User: The target is bacteriohemerythrin from Chloroflexota: MYTPKELLWRDEMTTGVVELDAQHKYLIDFFNDLGYSIKRKFDPVDISKVLKVMKYYAEWHFHQEEECMLRYHCPVAEKNIKAHAVFMDKFIEYQREYEQSGGSVDLAVRIHKELSDWIMNHIMVVDTELSLYAQ

The starting nanobody is: QVQLVESGGGLVQAGDSLRLSCAASGRTSSIRRLGWFRQAPGKERERVASINLLAGIIDYADSVKGRFTISRDNAKRTLYLQMNTLKPEDTAVYYCAAHVSLDTDYWGQGTQVTVSS

Co-folded model of the target and the binder:
Amino acid sequence: MYTPKELLWRDEMTTGVVELDAQHKYLIDFFNDLGYSIKRKFDPVDISKVLKVMKYYAEWHFHQEEECMLRYHCPVAEKNIKAHAVFMDKFIEYQREYEQSGGSVDLAVRIHKELSDWIMNHIMVVDTELSLYAQ
Amino acid sequence: QVQLVESGGGLVQAGDSLRLSCAASGRTSSIRRLGWFRQAPGKERERVASINLLAGIIDYADSVKGRFTISRDNAKRTLYLQMNTLKPEDTAVYYCAAHVSLDTDYWGQGTQVTVSS
Repeated sequence: MYTPKELLWRDEMTTGVVELDAQHKYLIDFFNDLGYSIKRKFDPVDISKVLKVMKYYAEWHFHQEEECMLRYHCPVAEKNIKAHAVFMDKFIEYQREYEQSGGSVDLAVRIHKELSDWIMNHIMVVDTELSLYAQ
Repeated sequence: QVQLVESGGGLVQAGDSLRLSCAASGRTSSIRRLGWFRQAPGKERERVASINLLAGIIDYADSVKGRFTISRDNAKRTLYLQMNTLKPEDTAVYYCAAHVSLDTDYWGQGTQVTVSS
């Protein structure tokens, strides 16, 4: 059975934009806190609250990043906006499913894995393109 | 490394109040959650109250809502649990805990709270 795994910041994830790098580290901290709450079997209400705050933070962060990529004329800016929208739609769907399930542990584990895998790959592959343009 | 030291436990009567303190030292800037847990004899350790510093959320177990208040004094690096209207069912060893990451947490040695009828 899959258990939440700790996410680690790696220097290869650096965008070179100080504010965005700090925000990415904070997102990683959020996913690790979510994983901890699942591993320790916190009440579904507690986990739902964490998911809600994570959703608002991710939405805010994505907006900051999209503005930054447009400002620096990063070629992946439009791709990034589209990817963020797809992720946010999925996040909202998962949040609703979790609440409707009454706090299914199996669903919480899946949510953690899928969203954290996506965010780590997205940062590594897409967001780091900023390092070529943010000078 | 984080060190946690609880104090303030004791023997009290039902209906009384008690305030627990937890002094934190070491690398406290890495702490993401702070909380109080308790364990009665023969029972599993349960969460009593917690502060999620990342999300800005304070949560309480249903059994203590309205009676217990968790708070923090950052200048003193101290976590508090104000326990009002104590009941015999609150009898337990109370632990302070600090959670740094998914696999890393720190615990105090515990302080005994005994509530007599």

Reply: All structures and outcomes here are computed predictions, with none measured in an experiment.

User: Numbering each chain sequentially, the binder's Arg32 forms a salt bridge with target Asp29, and its Ile57 rests against target Lys49. What do R32P and I57P do?

Reply: The modelled interface deteriorates sharply, and the binder has no reliable placement. Proline removes the charge at 32 and constrains both loops, so either edit could be responsible.

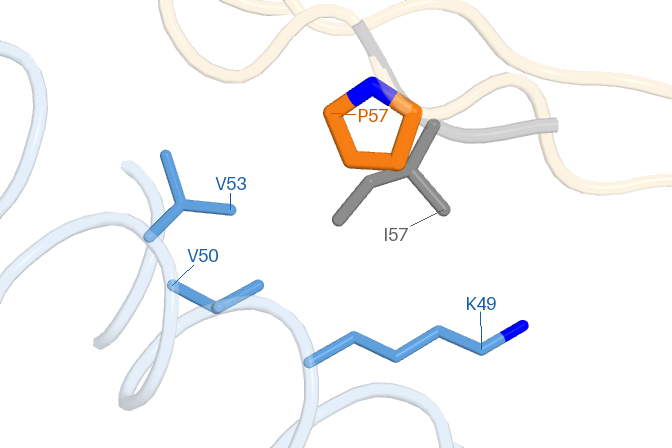
I57P is shown near target Lys49, Val50 and Val53, with the old side chain gray, the new one orange and target residues blue. Each close-up shows one of several predicted models, with close polar atoms joined by dashes; the text goes by what most predictions agree on, which may be fewer bonds.

User: What about R33M with L102Q? Binder Arg33 pairs with target Asp33 and touches Tyr36 and Phe42, while binder Leu102 meets target Pro4, Lys5, Glu6 and Gly35.

Reply: This variant is far less likely to bind, by the model. Its position is again uncertain. Losing the salt bridge or making 102 polar might explain it.

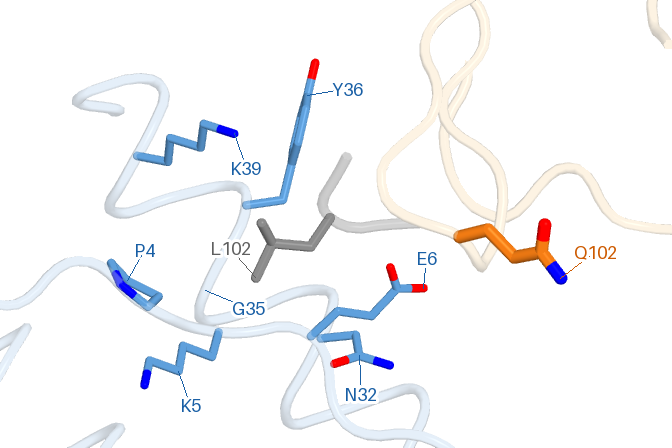
L102Q is laid onto the earlier pose near target Pro4, Glu6 and Gly35.

User: Suppose Leu102 changes along with binder His99, which touches target Tyr36. How do H99S and L102Y fare?

Reply: Predicted binding is essentially unchanged, so the starting design remains the current lead. Ser99 still touches target Tyr36, while Tyr102 hydrogen-bonds to the backbone of target Pro4 and contacts Glu6, Asn32 and Gly35. Gains and losses may balance.

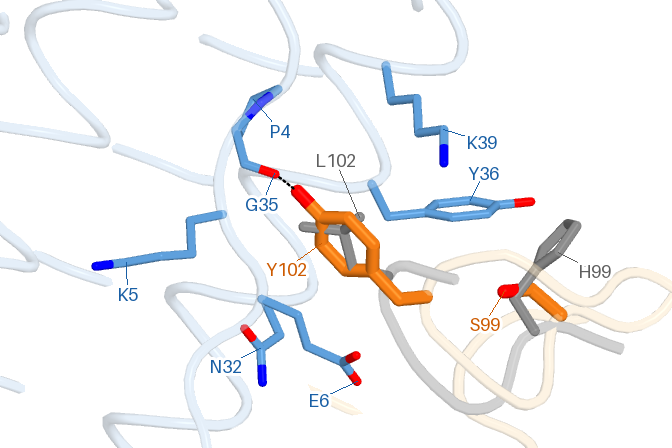
H99S and L102Y are shown with target Pro4, Glu6, Gly35 and Tyr36.

User: In CDR2, Leu54 lies against target Tyr26, Asp29, Phe30 and Asp33, with a backbone hydrogen bond to Tyr26. What does L54I do?

Reply: It is predicted to improve binding and becomes the current lead. Ile54 keeps the hydrogen bond and the other contacts, apart from packing against Tyr26. Binder Arg32 gains a salt bridge to target Glu6, and Ile57 reaches target Val50. Branching closer to the backbone may seat the loop better.

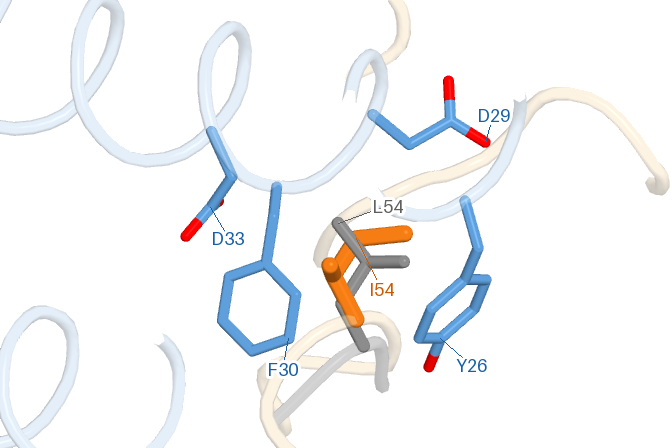
L54I is shown beside target Tyr26, Asp29, Phe30 and Asp33.

User: And S29D with R33Y? Binder Ser29 has no lasting contact, whereas Arg33 bridges to target Asp33, hydrogen-bonds to Ser37 and touches Tyr36 and Phe42.

Reply: This is a poorer predicted binder. The binder's Asp29 makes no stable contact either, and Tyr33 keeps only target Tyr36. Arginine's lost interactions probably go uncompensated here, though S29D could contribute.

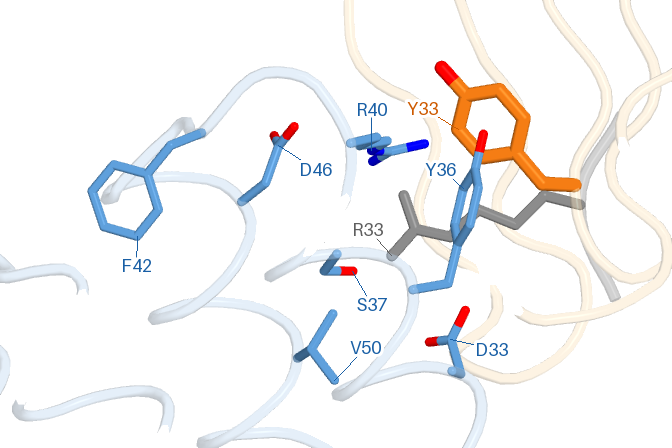
R33Y is shown among target Asp33, Tyr36, Ser37 and Phe42.

User: What do H99S and L102Y do alongside Ile54? His99 touches target Tyr36, and Leu102 now meets target Lys5, Glu6, Gly35 and Tyr36, its backbone hydrogen-bonding to Glu6.

Reply: Here the pair is expected to reduce affinity. Ser99 retains its contact, and Tyr102 extends to target Pro4 and Lys39 but lacks the backbone bond. That loss may explain why previously neutral edits now carry a cost.

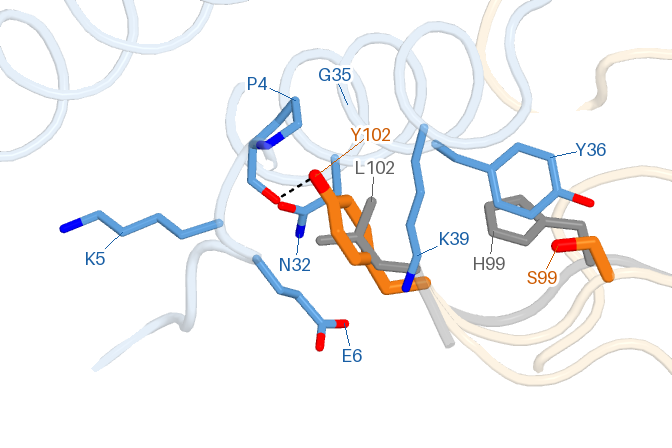
L102Y and H99S are shown with target Lys5, Glu6, Tyr36 and Lys39.

User: In CDR3, Asp103 forms a salt bridge with target Lys39. What happens with D103P?

Reply: The edit is predicted to impair binding severely, leaving no trustworthy arrangement of the complex. Proline cannot pair with lysine and may also distort the loop carrying Leu102.

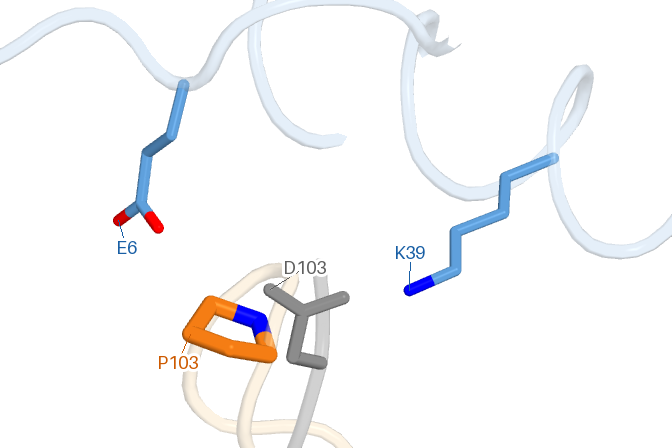
D103P is shown near target Glu6 and Lys39.

User: How about L102M with D105E? Binder Leu102 occupies the patch around target Glu6 and Gly35, and Asp105 pairs with target Arg40.

Reply: The modelled interface improves, making this variant the current lead. Met102 adds target Pro4, and its backbone bonds to Lys39 instead of Glu6. Glu105 preserves the Arg40 bridge, and binder Arg47 gains one with target Asp43. Longer, flexible side chains may fit more easily, but neither edit can be credited alone.

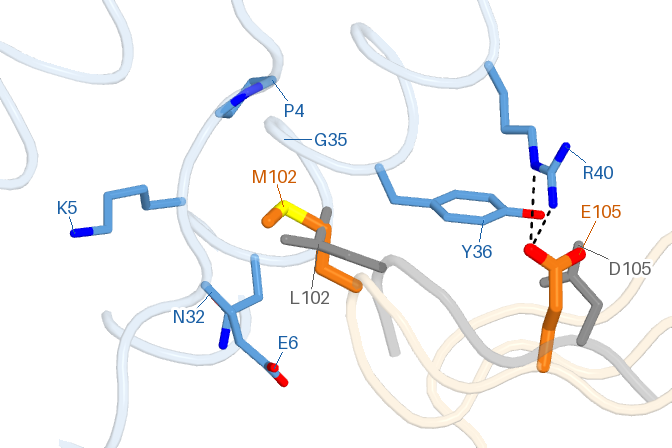
L102M and D105E are shown with target Pro4, Gly35, Tyr36 and Arg40.

User: Binder His99 still leans on target Tyr36. What does H99D do?

Reply: By the model, it is much less likely to bind. Asp99 nevertheless gains a hydrogen bond to target Tyr36 and a salt bridge to Arg40. Meanwhile, binder Arg47 loses target Phe42 and Asp43, and Arg32 loses its packing against target Asp29. These changes don't clearly explain so large a drop.

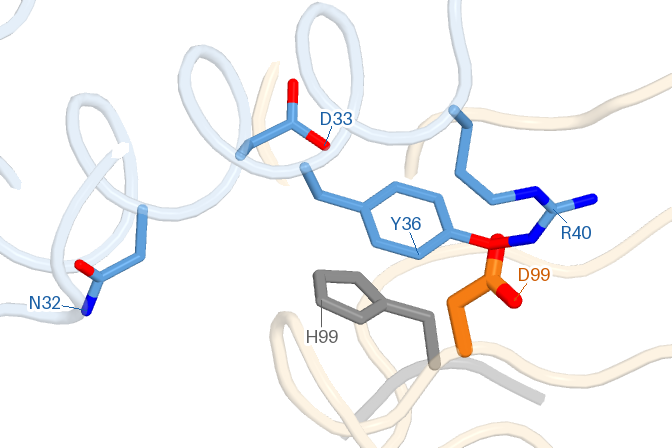
H99D is shown beside target Tyr36 and Arg40.

User: Back in CDR2, Leu53 grazes target Tyr26, and Ala55 sits against target Phe30 and Val53. What of L53I with A55I?

Reply: The modelled interface deteriorates markedly. Ile53 has no persistent contact, Ile55 meets the same partners as alanine, and neighboring Ile54 loses target Phe30. Extra bulk at 55 may push the loop away, though the edits aren't separated.

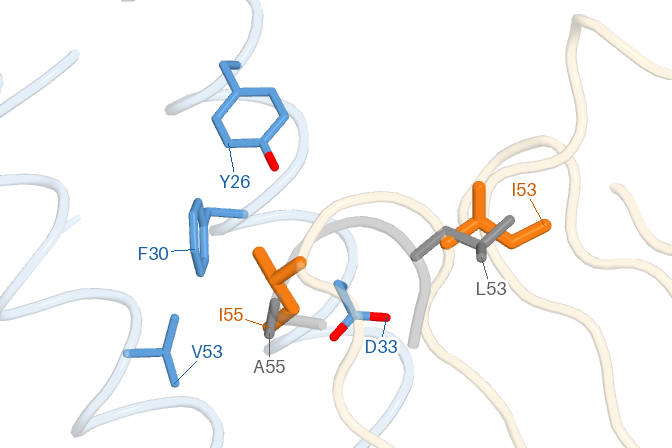
A55I and L53I are shown near target Tyr26, Phe30 and Val53.

User: What about L53V with D103S? Binder Leu53 only brushes target Tyr26, while Asp103 pairs with target Lys39 but lies near the like-charged Glu6.

Reply: Together they are predicted to impair binding. Val53 stays marginal, and Ser103 hydrogen-bonds to target Glu6. Losing the Lys39 bridge may outweigh the relief from repulsion, although L53V could also matter.

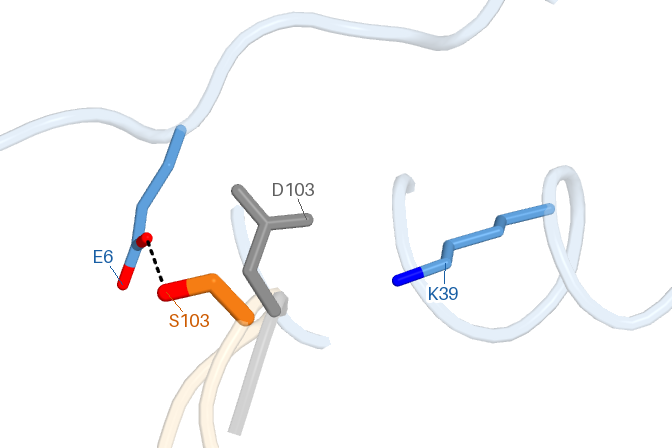
D103S is shown with target Glu6 and Lys39.

User: Consider I54L and M102V. Binder Ile54 contacts target Tyr26, Asp29 and Phe30, while Met102 spans target Pro4, Lys5, Glu6, Gly35 and Tyr36 and bonds through its backbone to Lys39.

Reply: The result is a far poorer predicted binder. Leu54 keeps those partners and adds target Asp33, but Val102 reaches only target Glu6, Asn32 and Gly35, without the backbone bond. Valine is probably too short, and restoring leucine may undo the earlier gain.

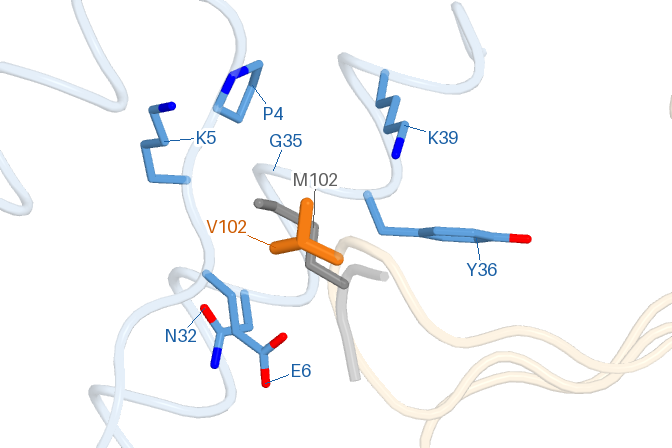
M102V is shown near target Glu6, Asn32, Gly35 and Lys39.

User: What if R33Y and H99D come together? Binder Arg33 pairs with target Asp33 and touches Tyr36 and Phe42, and His99 also touches Tyr36.

Reply: The combination is expected to enhance affinity greatly and becomes the current lead. The binder shifts position. Tyr33 lies against target Tyr36, Arg40 and Phe42, while Asp99 bridges to both Lys39 and Arg40. Binder Arg32 regains target Glu6, and framework Phe37 meets target Arg40.

H99D alone was strongly unfavorable in this same background, and R33Y fared poorly with S29D, so the edits appear interdependent. Replacing arginine may let the basic target patch settle against the new aspartate.

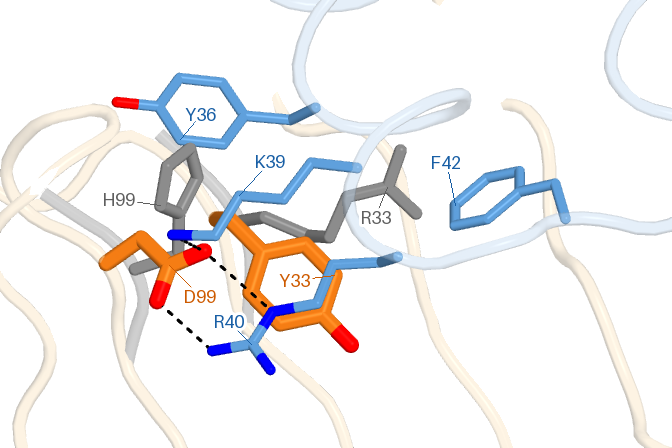
R33Y and H99D are shown with target Tyr36, Lys39, Arg40 and Phe42, the old binder laid onto the new pose.

User: How do L53R and D59L fare? Binder Leu53 now skims target Asp33. Binder Asp59 touches target Phe42 and Asp46 and hydrogen-bonds to the Asp43 backbone, despite the nearby negative charges.

Reply: They are predicted to impair binding substantially. Arg53 finds no steady partner. Leu59 keeps the packing but cannot make the hydrogen bond, and binder Ser50 and Asn52 lose target Phe42 and Ser37, respectively. That backbone bond may matter more than the repulsion.

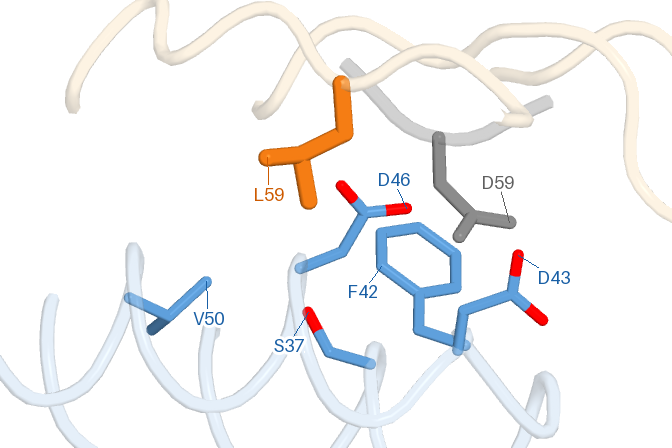
D59L is shown beside target Phe42, Asp43 and Asp46.

User: And R32K with D59Y? Binder Arg32 pairs with target Glu6 and touches Tyr36, while Asp59 holds the backbone of target Asp43.

Reply: Expected affinity falls steeply. Lys32 keeps target Tyr36 but misses Glu6, and Tyr59 merely touches target Asp43, which loses its bridges to binder Arg47 and Lys65. Lysine's shorter reach and tyrosine's bulk could both contribute.

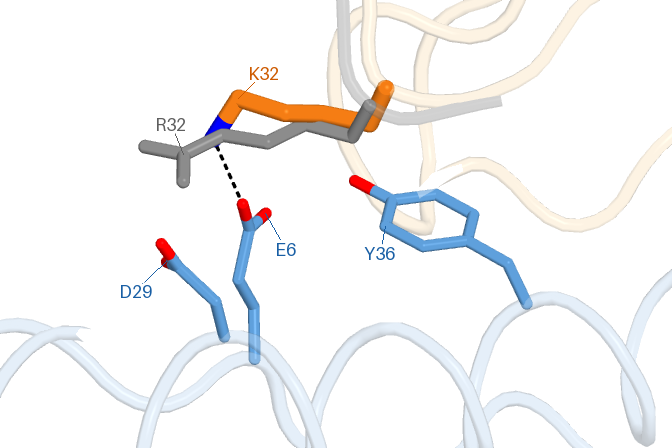
R32K is shown near target Glu6, Asp29 and Tyr36.

User: Binder Ile57 rests against target Asp46, Lys49 and Val50. What does I57G do?

Reply: This variant is far less likely to bind, by the model, and has no dependable placement. Glycine removes the hydrophobic side chain and may loosen CDR2, suggesting that Ile57 is an anchor.

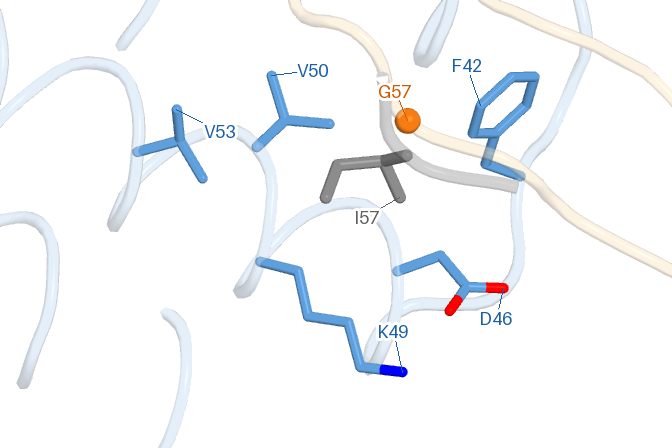
I57G is laid onto the earlier pose near target Asp46, Lys49 and Val50.

User: What about Y33F with D99E? Binder Tyr33 contacts target Tyr36, Arg40 and Phe42, and Asp99 touches Tyr36 and pairs with Lys39 and Arg40.

Reply: The modelled interface is about as good as before, so the current lead stays. Phe33 and Glu99 preserve those interactions, although binder Glu105 loses its bridge to target Lys39. The ring and the negative charge seem to matter more than the hydroxyl or exact length.

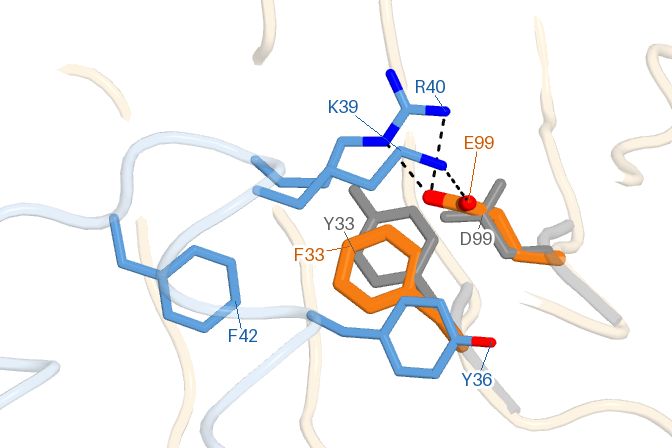
D99E and Y33F are shown with target Tyr36, Lys39, Arg40 and Phe42.

User: Binder Arg32 bridges to target Glu6 and lies against Tyr36. What does R32L do?

Reply: It is expected to reduce affinity. Leu32 retains target Tyr36 but cannot pair with Glu6, and binder Asn52 and Met102 lose hydrogen bonds to target Ser37 and Tyr36, respectively. As with lysine, packing without the salt bridge appears insufficient.

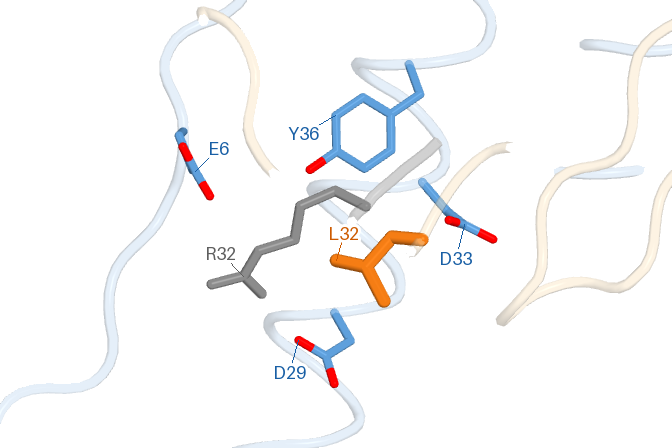
R32L is shown near target Glu6, Asp33 and Tyr36.

User: Which design comes out best overall?

Reply: The one carrying R33Y, L54I, H99D, L102M and D105E is a far better predicted binder than the start, with a confidently modelled interface: QVQLVESGGGLVQAGDSLRLSCAASGRTSSIRYLGWFRQAPGKERERVASINLIAGIIDYADSVKGRFTISRDNAKRTLYLQMNTLKPEDTAVYYCAADVSMDTEYWGQGTQVTVSS

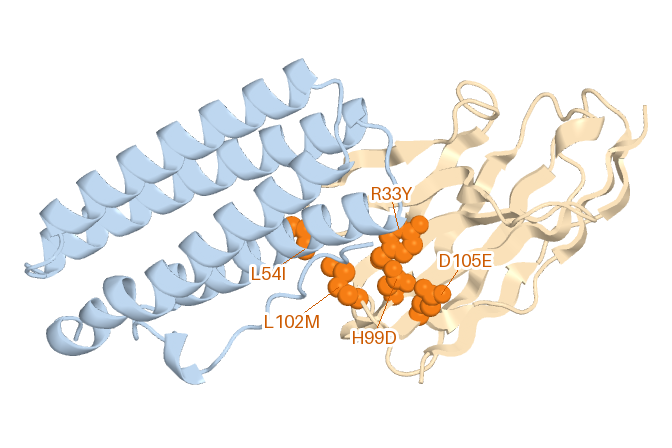
The final complex has the target in pale blue, the binder in pale orange and the changed side chains as orange spheres.

User: What does this target want from a binder?

Reply: The predictions favor an aromatic ring at binder position 33, against target Tyr36, Arg40 and Phe42, together with an acid at 99 facing Lys39 and Arg40. Binder Glu105 joins that charge pairing. They also favor arginine at 32 for target Glu6, and a long hydrophobic residue such as methionine at 102, between target Pro4 and Tyr36.

In CDR2, they favor isoleucine at 54 against target Phe30 and at 57 against Val50, probably with a small residue at 55. Binder Asp59, Arg47 and Lys65 hold target Asp43, and Asp103 is best retained.

The predictions argue against proline at 103, glycine at 57, and an acid at 99 while Arg33 remains. Less certainly, since these came in paired edits, they disfavor proline at 32 or 57, valine or glutamine at 102, and bulky replacements at 55 or 59.